Engineer: What is the target?

Analyst: Ribonuclease P protein component 1 from a Euryarchaeota archaeon. The site spans a loop, a short helix and neighbouring strands, mixing acidic and hydrophobic side chains.

Engineer: The target sequence is MSDIINLPWLSHEISITDSSDPGLIGISGKVINETRRTIEVRTRSSEIIIPKDIVTFTINSEREIVGSSVTQRPEDRIGRRYH

The starting nanobody is QVQLQESGGGLVQAGGSLRLSCAASGNISTIIGTGWYRQAPGKERELVASIASYGLTKYADSVKGRFTISRDNAKNTVYLQMNSLKPEDTAVYYCAALTLEPLYPGSTRLIPYYYWGQGTQVTVSS

Here is the predicted structure of the unmutated complex.
Amino acid sequence: MSDIINLPWLSHEISITDSSDPGLIGISGKVINETRRTIEVRTRSSEIIIPKDIVTFTINSEREIVGSSVTQRPEDRIGRRYH
Amino acid sequence: QVQLQESGGGLVQAGGSLRLSCAASGNISTIIGTGWYRQAPGKERELVASIASYGLTKYADSVKGRFTISRDNAKNTVYLQMNSLKPEDTAVYYCAALTLEPLYPGSTRLIPYYYWGQGTQVTVSS
Repeated sequence: MSDIINLPWLSHEISITDSSDPGLIGISGKVINETRRTIEVRTRSSEIIIPKDIVTFTINSEREIVGSSVTQRPEDRIGRRYH
Repeated sequence: QVQLQESGGGLVQAGGSLRLSCAASGNISTIIGTGWYRQAPGKERELVASIASYGLTKYADSVKGRFTISRDNAKNTVYLQMNSLKPEDTAVYYCAALTLEPLYPGSTRLIPYYYWGQGTQVTVSS
């Protein structure tokens, strides 16, 4: 099985499972954007831009991803860039 | 904006107790968590304890079993009860509130943002 960290996350479900800031734990929704250092999450009521390096999260309820280990642009994380 | 007012610091003998208070005012509905941090001379600021607005708490290992964080929603105040104090607990203690703020005025996109108190000195004598 491909490792989730090498797969696209856009439009998939994200859930924050741990953070140095416990107020962020439990935030969940759809990934609507990703940059080198951030993931933007669409919740029921808002779009929240979350720094990767302060959270641990899951995509589609799969294994936990430590956000500080994935602080690269999505095209560099997913592998070969197109264009 | 959120304003935080800390109180309750001071000088105490080892084995003693103090209770710190952090009263929040302003746009308090934006607060999703409040925490206590401390910084001793020559050391980095470290998390001591925090509480999410929905109640989840976290503690530094060095204070577990001795410190208790709690929240009084009616007063918009977070407390840190510090028992069995040790000289190594000596530090400036800061209250911090984590909020979700618009990325720019009028934006529906939110970003986590911290507001900090001024700090209160806790000194534990041997």

How do they meet?

Analyst: Nothing here is measured; structures and binding effects are all model predictions. Numbering is sequential along each chain. The binder's CDR2 covers target Pro22 and Ile25, while CDR3 pairs backbones with target Glu47 and Ile49. Binder Lys58 and Arg109 form salt bridges with target Asp18 and Glu40, respectively. Each mutant is built on the incumbent, the best design so far.

Engineer: Is p.Leu103Phe + p.Arg109Leu + p.Leu110Phe a downgrade from the starting design?

Analyst: Yes, a large predicted downgrade, with no reliable pose. Among these CDR3 edits, Leu109 cannot keep arginine's salt bridge to target Glu40, but the two bulkier phenylalanines could also contribute.

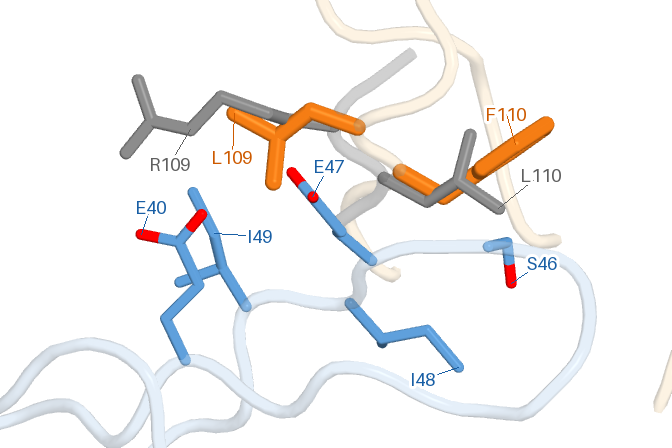
Binder p.Leu110Phe and p.Arg109Leu near target Glu40 and Ser46 to Ile49, with old side chains gray, new ones orange and target residues blue. These views use one predicted model apiece and draw its polar contacts as dashes; a bond that most other predictions lack is treated as absent in the text.

Engineer: What is the impact of p.Tyr54Asn + p.Arg109Tyr?

Analyst: Predicted binding strength decreases. In CDR2, Asn54 loses tyrosine's hydrogen bonds to the backbone of target Pro22 and Ile25. Tyr109 gives up the salt bridge to lie against target Ile32, Glu47 and Ile49, perhaps a poor substitute for charge pairing.

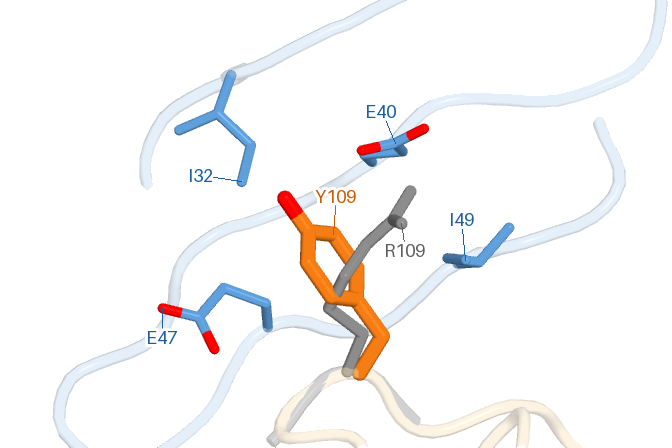
Binder p.Arg109Tyr with target Ile32, Glu40, Glu47 and Ile49.

Engineer: Should p.Ser50Asp + p.Leu110Asn leave binding intact, or change it?

Analyst: Change it, for the worse, in the prediction. Asn110 keeps the backbone pairing and adds hydrogen bonds to target Ser46 and Glu47. In CDR2, Asp50 still meets target Pro22, but binder Ala52 and Tyr54 lose their contacts with it. A charge against that nonpolar ring may be costly.

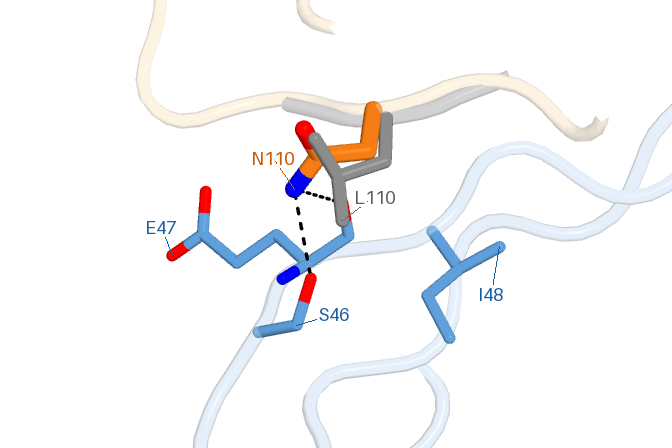
Binder p.Leu110Asn with target Ser46, Glu47 and Ile48.

Engineer: How does p.Ile32Tyr + p.Leu56Ile fare against the incumbent?

Analyst: It is predicted to fare worse. Ile56 retains leucine's contact with target Ile25, but CDR1's Tyr32 only grazes target Gly23, where isoleucine nestled. The ring may fit that helix less well.

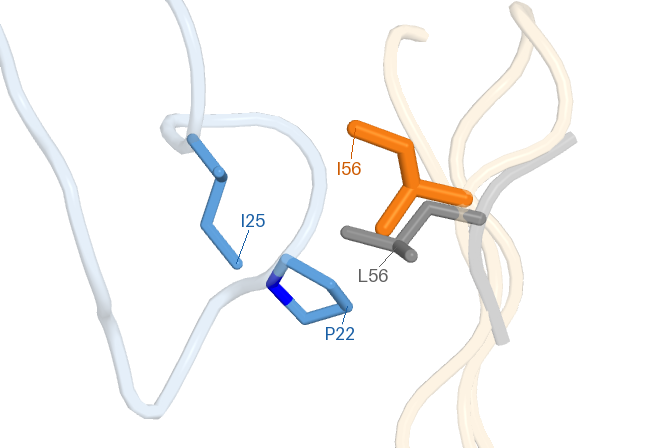
Binder p.Leu56Ile with target Pro22 and Ile25.

Engineer: Does p.Leu56Tyr + p.Leu110Gly + p.Tyr114His favour binding or disfavour it?

Analyst: The prediction strongly disfavours it, and gives no dependable pose. Tyrosine adds bulk beside target Ile25, and glycine could loosen the paired CDR3 strand. Binder Tyr114 only brushed target Asp21. No single cause stands out.

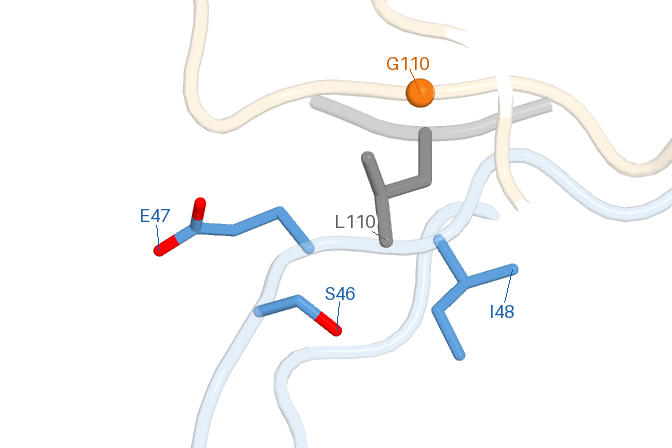
Binder p.Leu110Gly with target Ser46, Glu47 and Ile48.

Engineer: True or false: p.Leu110Ile + p.Tyr114Asn binds about as well as the incumbent.

Analyst: False; it is predicted to bind worse. Ile110 keeps the pairing and adds contact with target Ile48, while Asn114 remains marginal at target Asp21. Binder Thr108 loses its hydrogen bond to target Glu47, which may contribute.

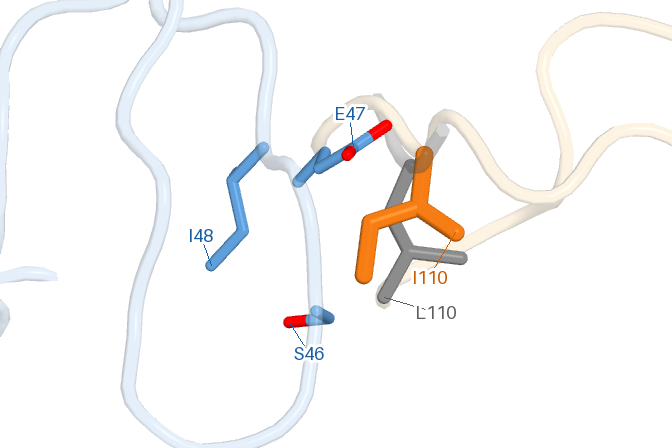
Binder p.Leu110Ile with target Ser46, Glu47 and Ile48.

Engineer: Would p.Leu98Ala + p.Leu100Ile be a downgrade?

Analyst: Yes, a steep predicted one, without a trustworthy pose. In CDR3, Leu98 rested on target Asp21 and Leu24, and Leu100 on target Ile48. Shortening one and moving the other's branch point plausibly spoils that packing.

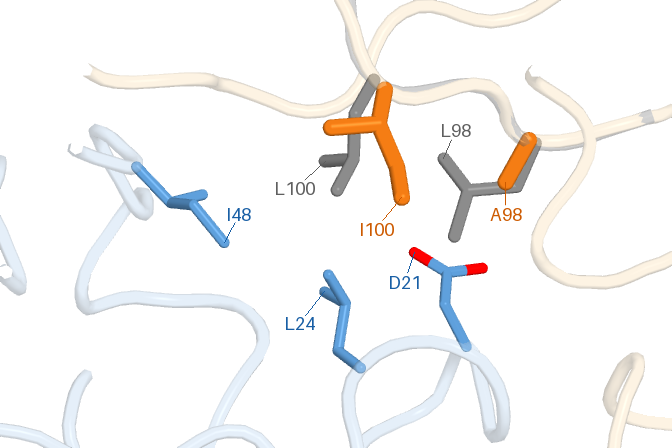
Binder p.Leu98Ala and p.Leu100Ile, overlaid on the earlier pose, with target Asp21, Leu24 and Ile48.

Engineer: How does p.Ser50Tyr + p.Leu100Met affect binding strength?

Analyst: It falls sharply in the prediction, and the pose is uncertain. Tyrosine may crowd target Pro22 where the small serine fitted, or flexible methionine may cover target Ile48 less well than leucine.

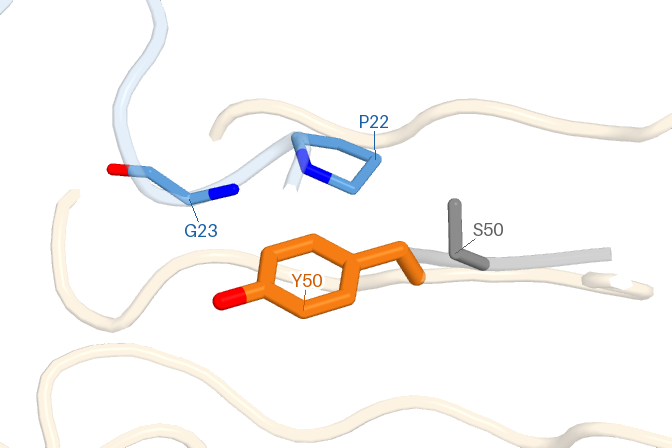
Binder p.Ser50Tyr with target Pro22 and Gly23.

Engineer: Should I expect p.Tyr54Ser + p.Tyr114Lys to change binding?

Analyst: Yes, for the better, as modelled, and this mutant becomes the incumbent. Ser54 gives up tyrosine's hydrogen bonds, but Lys114 turns a glancing contact with target Asp21 into a salt bridge. Binder Pro112 also reaches target Leu24. The charge pairing may help, though it is not isolated.

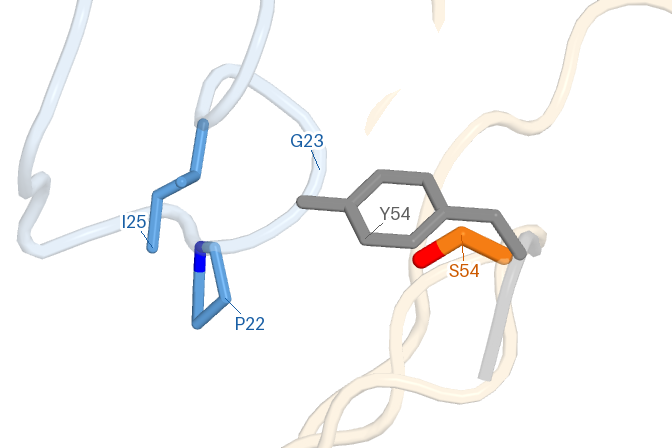
Binder p.Tyr54Ser with target Pro22, Gly23 and Ile25.

Engineer: How does p.Ser54Asp + p.Pro112Leu + p.Lys114Tyr compare?

Analyst: It fares far worse in the prediction. Asp54, like serine, makes no lasting contact, and Leu112 touches target Leu24 and Pro51 as proline did. Tyr114 exchanges the salt bridge for a hydrogen bond to target Asp21. These contacts hardly explain so large a drop.

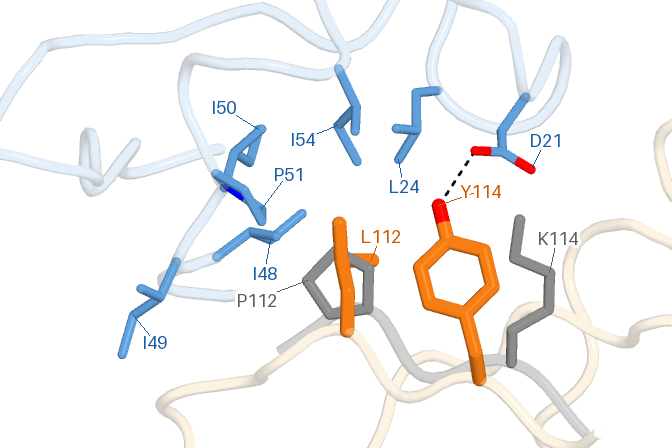
Binder p.Pro112Leu and p.Lys114Tyr near target Asp21, Leu24 and Pro51.

Engineer: Does p.Thr108Ser + p.Leu110Tyr favour binding or disfavour it?

Analyst: Neither, the prediction suggests, so the incumbent stays. Ser108 skims target Glu47 as threonine does in the incumbent. Tyr110 adds contact with target Ser46 and preserves the pairing, which uses backbone atoms and so can accommodate different side chains.

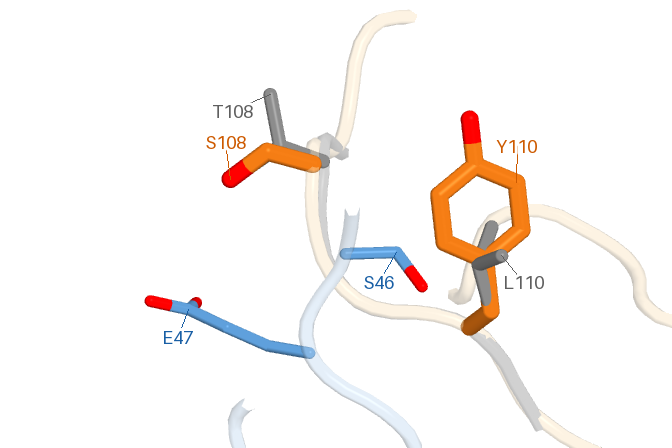
Binder p.Leu110Tyr and p.Thr108Ser with target Ser46 and Glu47.

Engineer: Claim: p.Leu100Val + p.Leu103Phe + p.Thr108Ile binds about as well as the incumbent.

Analyst: False; predicted binding is much worse, with no settled pose. Valine may fall short of target Ile48. Binder Leu103 and Thr108 had only slight contact with target Ile49 and Glu47, respectively, but their replacements could disturb the loop.

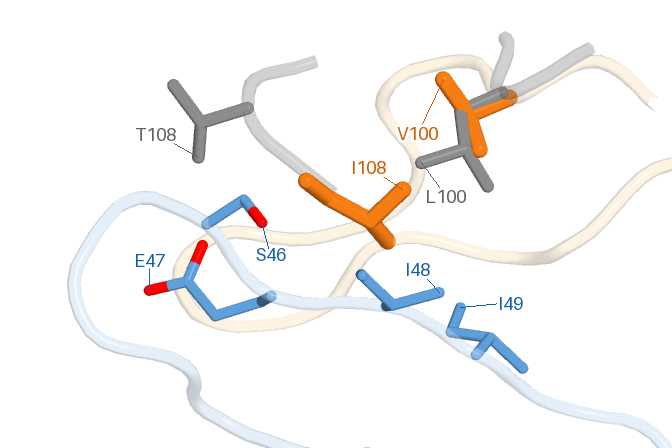
Binder p.Thr108Ile and p.Leu100Val, overlaid on the earlier pose, with target Ser46 to Ile49.

Engineer: Is p.Gly33Ser + p.Leu110Thr a downgrade?

Analyst: No, a predicted upgrade, and both edits carry forward. In CDR1, Ser33 hydrogen-bonds to target Asp21, where glycine had no steady contact. Thr110 adds a bond to target Glu47's backbone, and binder Thr108 now pairs with that backbone too. Small hydroxyl side chains seem to suit these polar partners, though the credit cannot be divided.

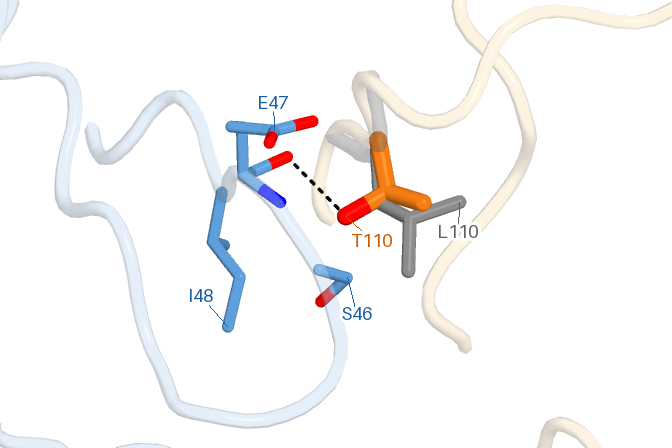
Binder p.Leu110Thr with target Ser46, Glu47 and Ile48.

Engineer: What is the impact of p.Leu98Tyr + p.Thr108Tyr?

Analyst: Predicted binding strength decreases greatly. Tyr98 hydrogen-bonds to target Asp21 but leaves target Leu24 for Pro22. Tyr108 loses threonine's hydrogen bonds to target Glu47. Both rings may be too large for their places.

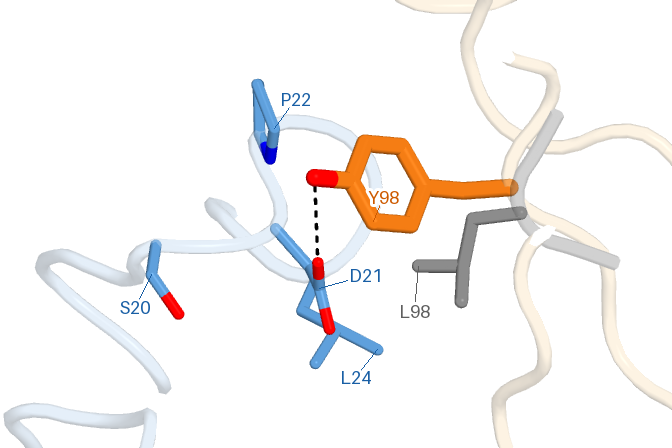
Binder p.Leu98Tyr with target Ser20, Asp21, Pro22 and Leu24.

Engineer: Will p.Leu98Phe + p.Thr108Gln leave binding intact?

Analyst: No, it is expected to become much worse. Phe98 keeps leucine's partners, target Asp21 and Leu24. Gln108 retains backbone pairing with target Glu47 but loses the other hydrogen bond, and binder Leu103 leaves target Ile49. Keeping the same partners may not mean keeping the same fit.

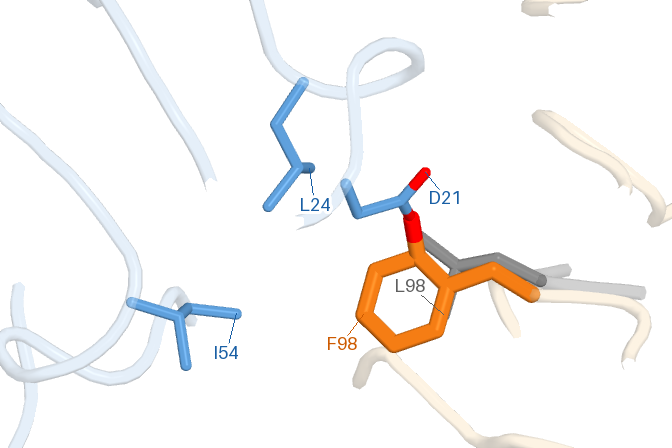
Binder p.Leu98Phe with target Asp21, Leu24 and Ile54.

Engineer: How does p.Thr30Ser + p.Pro112Ala fare?

Analyst: About equally in the prediction, so it is not kept. CDR1 position 30 has no steady contact either way. Ala112 gives up packing against target Pro51 but bonds to target Ile49's backbone, plausibly through the amide hydrogen that proline lacks.

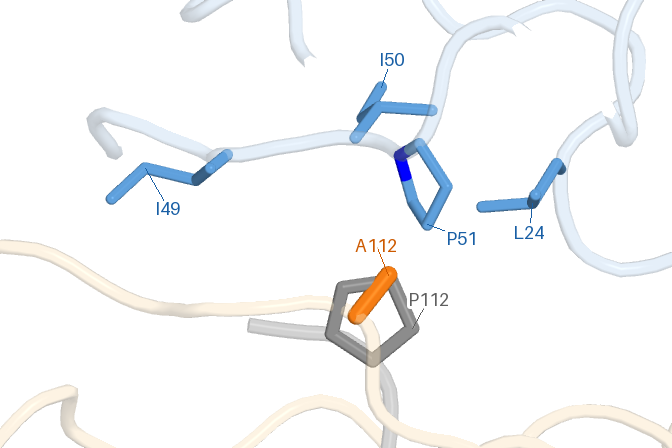
Binder p.Pro112Ala with target Leu24, Ile49, Ile50 and Pro51.

Engineer: Does p.Ile32His + p.Leu100Glu + p.Thr110Tyr favour binding?

Analyst: It is predicted to disfavour it heavily, leaving no credible pose. Histidine replaces the side chain resting on target Gly23, and glutamate puts charge where leucine met target Ile48. Tyr110 was tolerated earlier, which casts suspicion on the other two, though here it also removes threonine's hydroxyl.

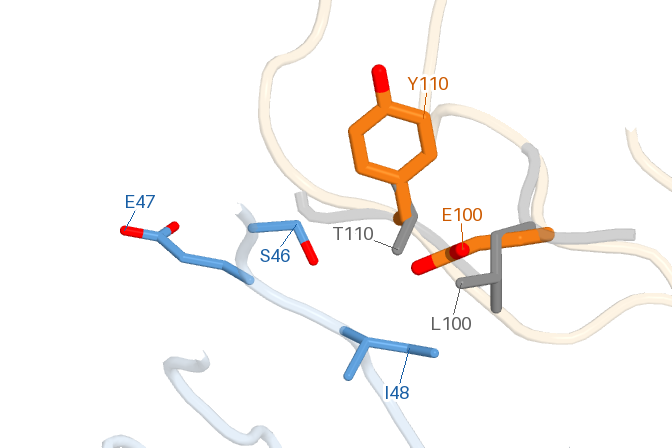
Binder p.Thr110Tyr and p.Leu100Glu with target Ser46, Glu47 and Ile48.

Engineer: True or false: p.Pro102Arg + p.Tyr104Gly + p.Lys114Tyr binds about as well as the incumbent.

Analyst: False; it is predicted to bind better and becomes the incumbent. Lys114 had drifted to the margin of target Asp21, and Tyr114 now hydrogen-bonds to it. CDR3 positions 102 and 104 make no steady contact before or after, but might reshape the loop. The same return to tyrosine appeared in a much poorer mutant, so context seems to matter.

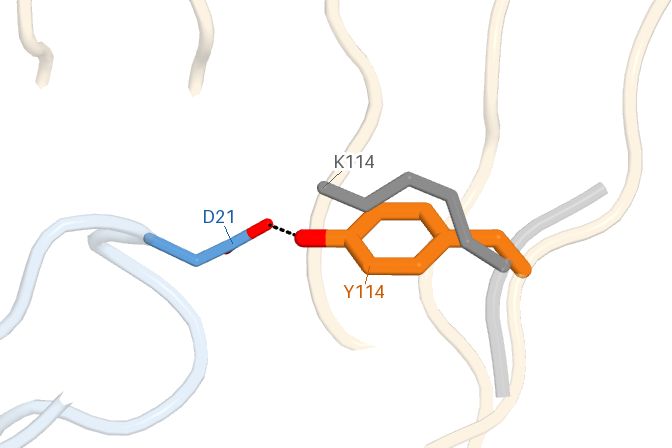
Binder p.Lys114Tyr with target Asp21.

Engineer: Is p.Ile51Lys + p.Arg109Asp a downgrade?

Analyst: Yes, a large one in the prediction. In CDR2, Lys51 loses isoleucine's faint contact with target Pro22. Asp109 loses the salt bridge to target Glu40, which it might repel, and binder Thr108 comes unpaired from target Glu47.

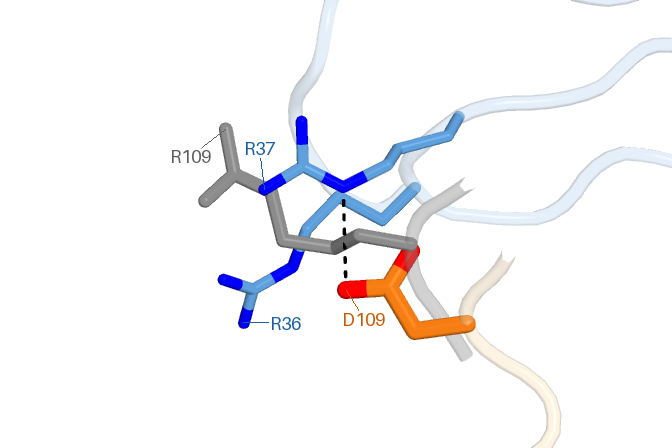
Binder p.Arg109Asp, with the old binder overlaid on the new pose, and target Arg36 and Arg37.

Engineer: Which design is best overall?

Analyst: The one carrying p.Gly33Ser + p.Tyr54Ser + p.Pro102Arg + p.Tyr104Gly + p.Leu110Thr, with Tyr114 restored. It is predicted to bind far better than the start, with a confidently modelled interface. Its sequence is QVQLQESGGGLVQAGGSLRLSCAASGNISTIISTGWYRQAPGKERELVASIASSGLTKYADSVKGRFTISRDNAKNTVYLQMNSLKPEDTAVYYCAALTLERLGPGSTRTIPYYYWGQGTQVTVSS

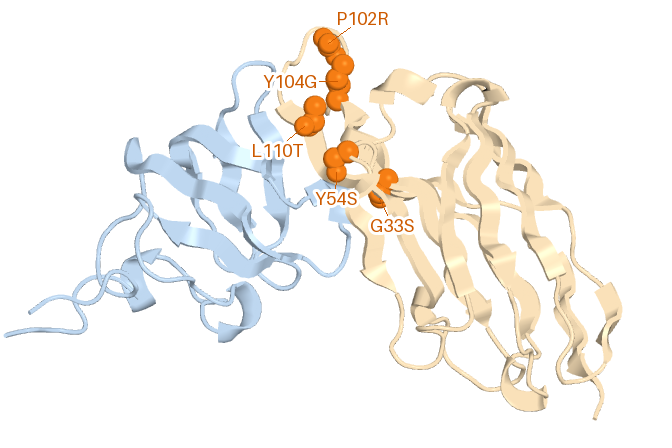
The final complex, target pale blue and binder pale orange, with side chains that differ from the start as orange spheres.

Engineer: What does this target want from a binder?

Analyst: The predictions favour a CDR3 strand paired with target Glu47 and Ile49, with threonines at binder positions 108 and 110 adding hydrogen bonds. They favour donors for the target's acids: Ser33 and Tyr114 for Asp21, Lys58 for Asp18, and Arg109 for Glu40. Aliphatic side chains supply packing: binder Ile32 on target Gly23, Leu56 on Ile25, Leu98 on Leu24, and Leu100 on Ile48. Small binder Ser50 and Ala52 sit against target Pro22.

They argue against replacing binder Leu98, Leu100 or Arg109, putting rings at position 32, or adding bulk or charge at 50 and bulk at 108. Because every mutant combines edits, these preferences remain inferences.